Substitutions in a minibinder against a phage head closure protein

The target is a phage head closure protein from the Rhizobium/Agrobacterium group.

Target sequence: MPDPGRMTARLTLEQPVNEPDGQGGVSQGWQAVATLWALIEPQSFTREERGEAEIATIDQAVTIRFRTDVARGHRLVKGTRILAVRALRDPDETKRFLLLDCEEEVR

Starting binder sequence: GLIFSTVDEAEKVLLRSLRLLVSGKVSEEEKEILLSNLKDAIRYLRRQFPNPDFIAEYVRIFAEYYPNPYTKDIIKAVREVFSEPQ

Structure prediction before any mutation:
Amino acid sequence: MPDPGRMTARLTLEQPVNEPDGQGGVSQGWQAVATLWALIEPQSFTREERGEAEIATIDQAVTIRFRTDVARGHRLVKGTRILAVRALRDPDETKRFLLLDCEEEVR
Amino acid sequence: GLIFSTVDEAEKVLLRSLRLLVSGKVSEEEKEILLSNLKDAIRYLRRQFPNPDFIAEYVRIFAEYYPNPYTKDIIKAVREVFSEPQ
């Protein structure tokens, strides 16, 4: 069980929403769902080139309190940082915590 | 009571108060001061977020994770703050 004294990162949980794009279609927007305190732990770090820029990708393990309204495709926001939720599980099946496998791009 | 200017200040006081309370190494007088500081921080934080229940949940988990003589006092303190009118 994770030490709650380490769960000190304040994050905003956002869900994807479709928004009108002004041209008759939709584009993806985001709606804040909740604020939460979390433990963020980097797992791996990868660099790649995209055009002339170098993009770093960090796999982040994010531990939060158990809740039922988090899913793949949600994101966690901390200031300008965006952590995309790729997978989630209850690490000990006790419904106390969720472990989120997140991906963060950094330039 | 304590006066806070930022969420970060209140979070630091909340965490420090919790750490000292669960240490089991504070006097009854110090406990009362720490509980008062904890409640002040929770009151401030509760006002800063539209859905503040995560604060109460965090405090309860913190108090129950570390074996200590003040778990009931800490849980009572957070319950009292959340029972106050906004």

Every structure and every judgment about binding here comes from prediction rather than measurement.

Taken on its own, Y66N is predicted to disfavor binding strongly relative to the starting binder, which serves as the template until a mutant surpasses it. Binder Y66 lies in a loop and hydrogen-bonds to target D3. Asparagine may be too short to reach this partner, though the mutant has no reliable bound structure.

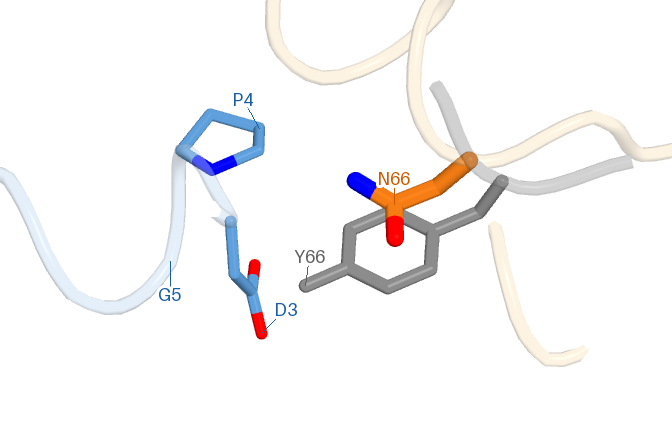
Y66N overlaid on the template's pose near target D3, P4 and G5, with the old side chain gray, the new one orange and target residues blue. Only one of the repeated predictions is pictured each time, with dashes for its possible hydrogen bonds; a bond that most other predictions lack is treated as absent in the text.

With L14K, the binder is expected to hold the target far less tightly. L14, in helix 1, makes no consistent target contact, and the mutant's placement is uncertain, so contacts do not explain the loss. A charge here may disturb the binder's own packing.

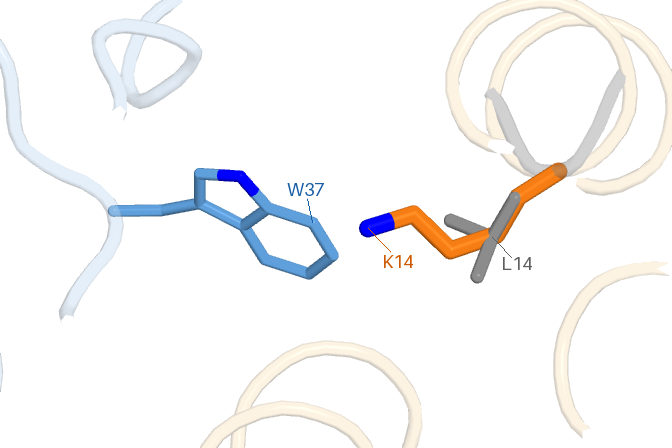
L14K overlaid on the template's pose, with target W37.

Compared with the template, V7W is much weaker in predicted binding. The helix 1 valine only grazes target R10, and the mutant finds no convincing fit. The bulky indole may simply lack room.

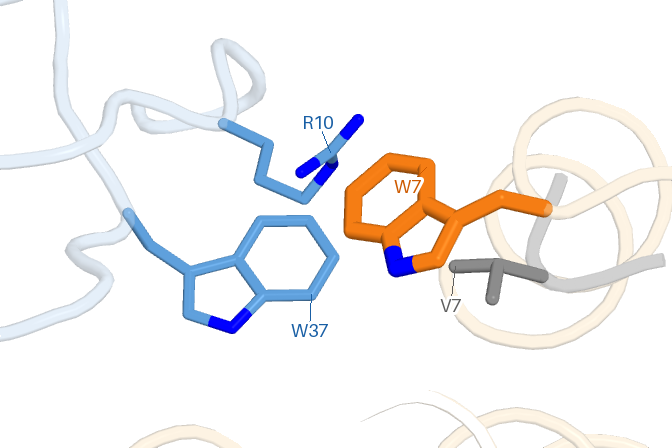
V7W with target R10 and W37.

Y65A may render the binder less potent, according to the prediction. From helix 3, Y65 rests against target M1, D3 and P4. Alanine presumably gives up most of that surface, although the mutant's contacts cannot be assigned.

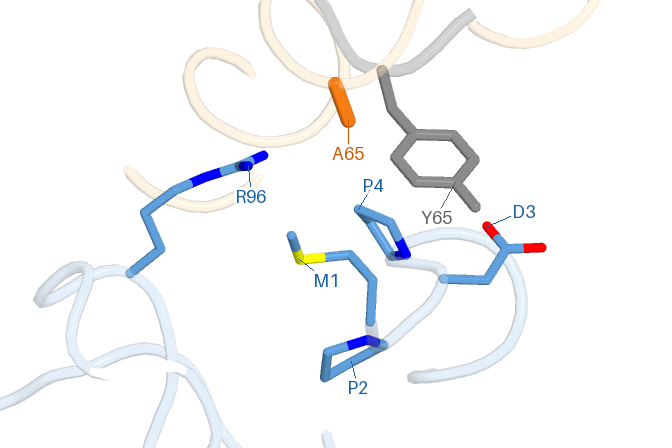
Y65A with target M1, P2, D3, P4 and R96.

For the E11F mutant, modelled binding deteriorates. E11 in helix 1 forms a salt bridge with target R10, and both hydrogen-bonds to and lies against target W37. The mutant's geometry is unsettled, but phenylalanine can supply neither polar interaction, a likely cause of the loss.

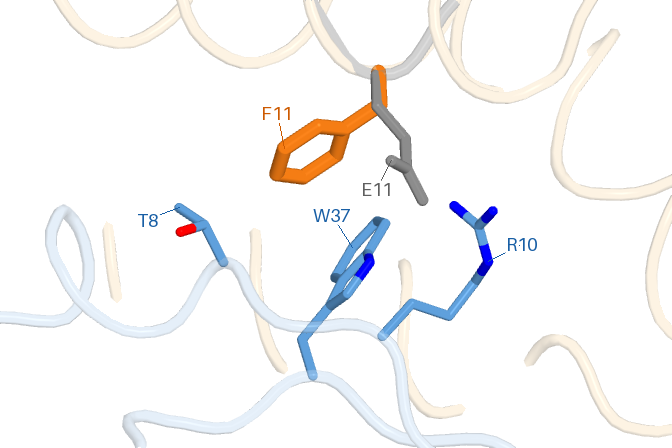
E11F overlaid on the template's pose, with target T8, R10 and W37.

F54Q counts as a heavy loss for predicted binding. The helix 3 phenylalanine covers target strand residues T35, L36 and W37, whereas the mutant yields no dependable complex. A flexible, neutral amide probably sacrifices the ring's packing without adequate compensation.

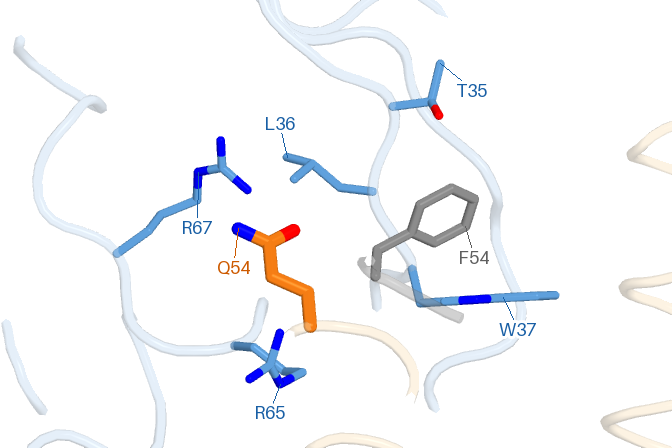
F54Q with target T35, L36, W37, R65 and R67.

By itself, R19D appears to disfavor binding in the computed comparison. R19 reaches from helix 1 to hydrogen-bond with the backbone of target G5. Aspartate is shorter and cannot donate a hydrogen bond from its side chain, so the link is probably lost, though the mutant's bound arrangement is unclear.

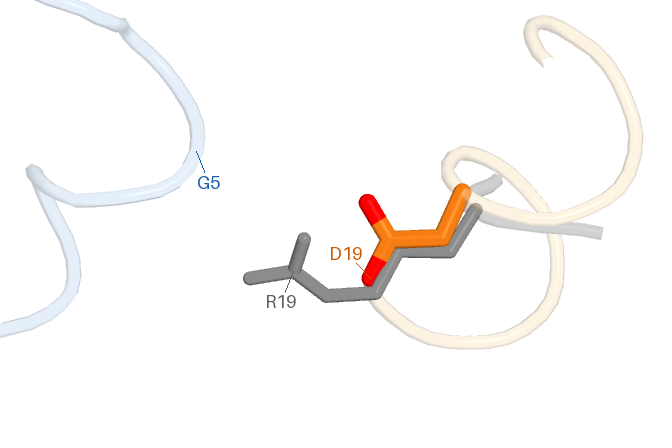
R19D with target G5.

With L15F, the binder is predicted to grip the target far more tightly. Leucine at this helix 1 position only brushes target T8, while phenylalanine lies against both T8 and W37. Binder L14 and L45 also come into contact with target W37, and binder E11 adds packing against target R10. The larger ring seems to complete a hydrophobic cluster around the tryptophan. This mutant becomes the template.

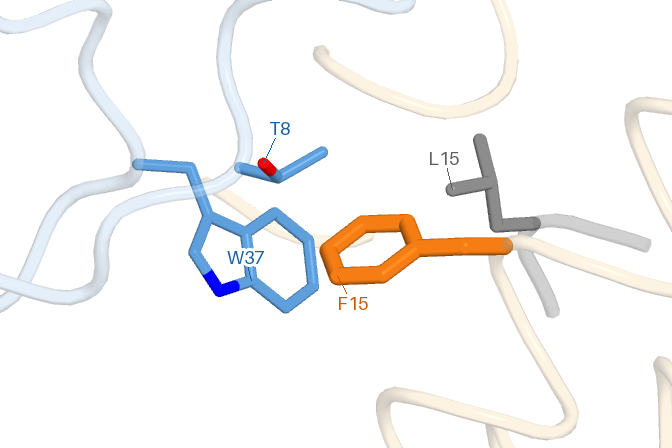
L15F with target T8 and W37.

Against the new template, L45G is much weaker in modelled binding. L45 meets target W37 from helix 2, and without it the binder cannot be placed with confidence. Glycine removes a wall of the cluster and may also destabilize the helix.

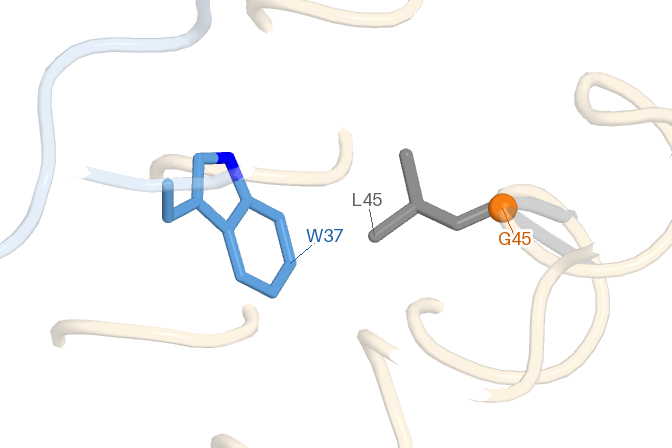
L45G overlaid on the template's pose, with target W37.

F62N is expected to make the binder more potent. The helix 3 phenylalanine touches target P4 and G5; asparagine keeps the P4 contact and hydrogen-bonds to the G5 backbone. Binder Y58 and I61 both stop packing against target P4, but Y58 gains a hydrogen bond to the backbone of target M7, and I61 reaches target R96 and F97. A compact amide appears to suit this accessible backbone better than a nonpolar ring. F62N joins L15F in the template.

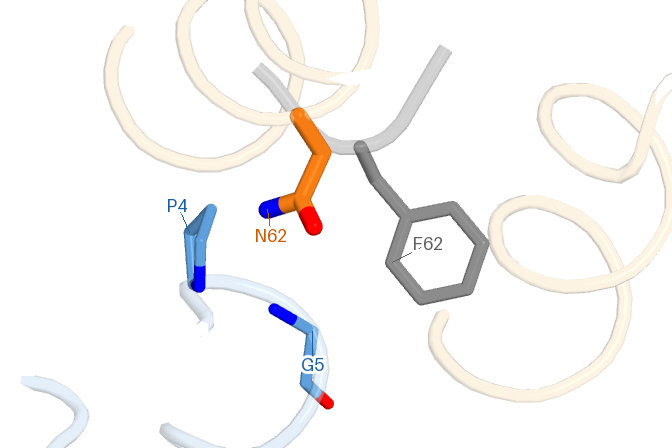
F62N with target P4 and G5.

For the D8E mutant, predicted binding persists essentially unchanged. Either acid at this helix 1 position forms a salt bridge with target R10, although binder V7 loses its R10 contact in the mutant. The extra length brings no evident benefit, and the template keeps D8.

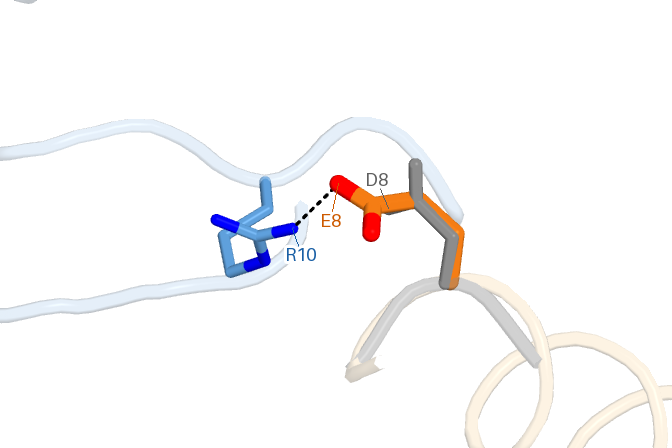
D8E with target R10.

N62H ranks as a loss for computed binding. Histidine still touches target P4 but lacks the hydrogen bond to target G5. Binder Y58 regains packing with target P4 while losing its bond to M7, and binder Y66 loses its packing with target P4 and its bond to G5. Like phenylalanine, histidine may be too bulky for the backbone hydrogen-bond network that asparagine permits.

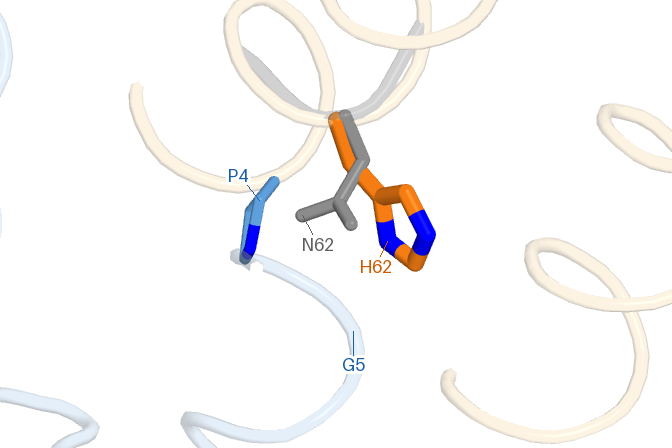
N62H with target P4 and G5.

Taken alone, D8Y appears neutral for predicted binding. Tyrosine gives up the salt bridge to target R10 and finds no lasting partner, and binder V7 again parts from that arginine. The bridge seems dispensable, perhaps because binder E11 also pairs with target R10. D8 stays in the template.

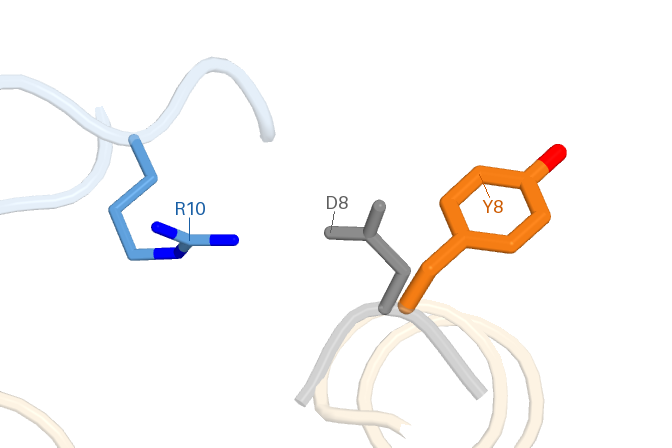
D8Y with target R10.

With Y58L, the binder is modelled as binding far less tightly. Y58, in helix 3, hydrogen-bonds to the target backbone at P4 and M7 and nestles against target M7 and W37. Leucine retains only the W37 contact. Binder L45 also leaves target W37, binder I61 trades target R96 for P4 and R65, and binder Y65 touches target M1 but loses a backbone bond to P2. Tyrosine probably matters because it combines a ring for packing with a hydroxyl for the backbone.

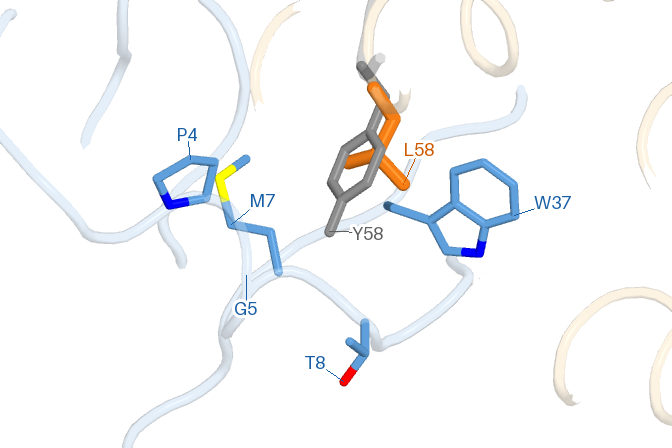
Y58L with target P4, G5, M7, T8 and W37.

Set against the template, I61L is stronger in predicted binding. Isoleucine in helix 3 contacts target R96 and F97; leucine keeps both and adds target P4 and R65. Since the two side chains are isomers, the gain probably reflects shape, with leucine branching farther from the backbone. I61L is carried into the template.

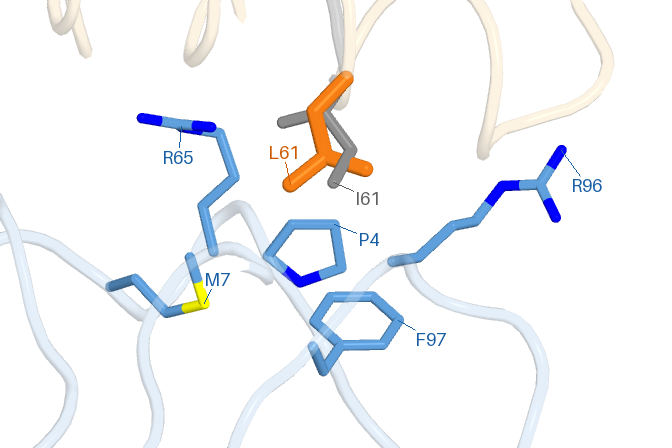
I61L with target P4, M7, R65, R96 and F97.

F54H is predicted to leave the binder less potent. In this template, F54 lies against target T35 and W37, whereas histidine touches target L36 and hydrogen-bonds to target R65. Binder F49 picks up target W37, but binder R19 loses its salt bridge to target D3 and its contact with G5. The new hydrogen bond apparently does not repay these losses.

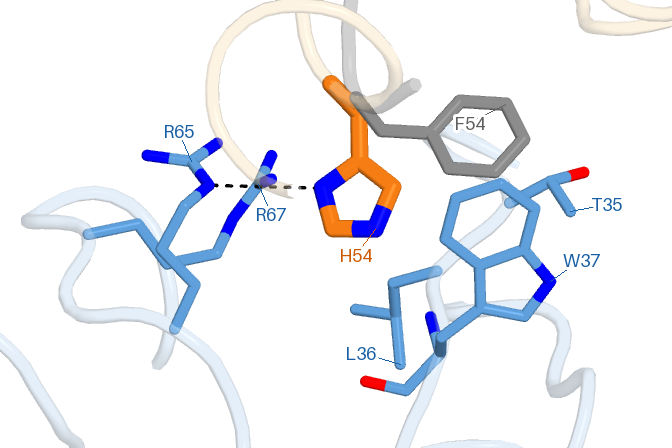
F54H with target T35, L36, W37, R65 and R67.

For the F54E mutant, computed binding stays about the same. Glutamate likewise exchanges target T35 and W37 for L36, but forms salt bridges with target R65 and R67. Binder F49 gains packing with target W37 as binder E11 loses it, and the polar links from binder R19 to target D3 and from binder Y58 to target P4 disappear. Charge pairing may compensate in a way that glutamine and histidine cannot, although glutamine is assessed on a different template. F54 is retained.

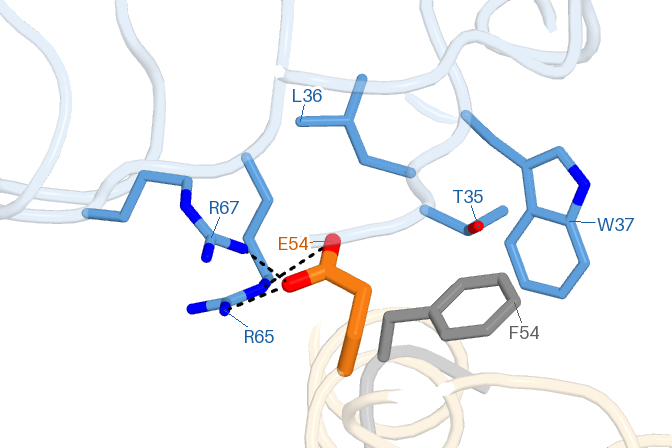
F54E with target T35, L36, W37, R65 and R67.

The best design overall carries L15F+F62N+I61L. It is predicted to bind far better than the starting binder, through a confidently modelled interface.

Final binder sequence: GLIFSTVDEAEKVLFRSLRLLVSGKVSEEEKEILLSNLKDAIRYLRRQFPNPDFIAEYVRLNAEYYPNPYTKDIIKAVREVFSEPQ

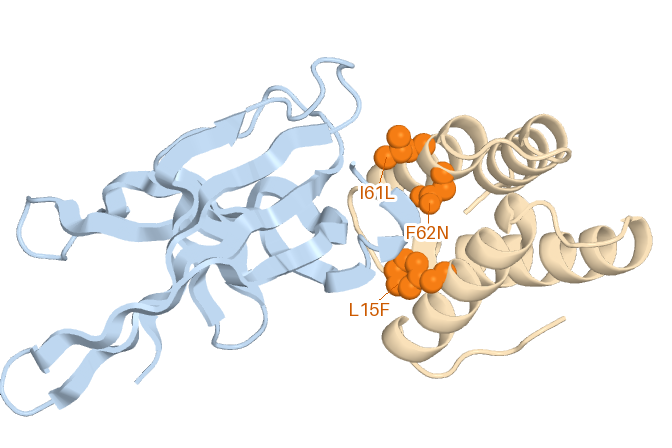
The final complex, with the target pale blue, the binder pale orange and the side chains that differ from the start as orange spheres.

The predictions favor a binder that surrounds target W37 with hydrophobic side chains, here L14, F15, L45, F54, I55 and Y58, with phenylalanine much preferred to leucine at position 15. Beside this cluster, binder E11 supplies an acid that engages both target R10 and W37. The target's N-terminal segment is best met by hydrogen-bonding groups: tyrosines at binder positions 58, 65 and 66, a compact asparagine at 62, and arginine at 19. Leucine at 61 spans target P4, R65, R96 and F97.

Binder position 8 tolerates glutamate or tyrosine, and position 54 accepts a glutamate that pairs with target arginines, all without predicted gain. The predictions disfavor shrinking the side chains at 45, 58, 65 or 66, and placing lysine at 14, tryptophan at 7, phenylalanine at 11, aspartate at 19, glutamine or histidine at 54, or phenylalanine or histidine at 62.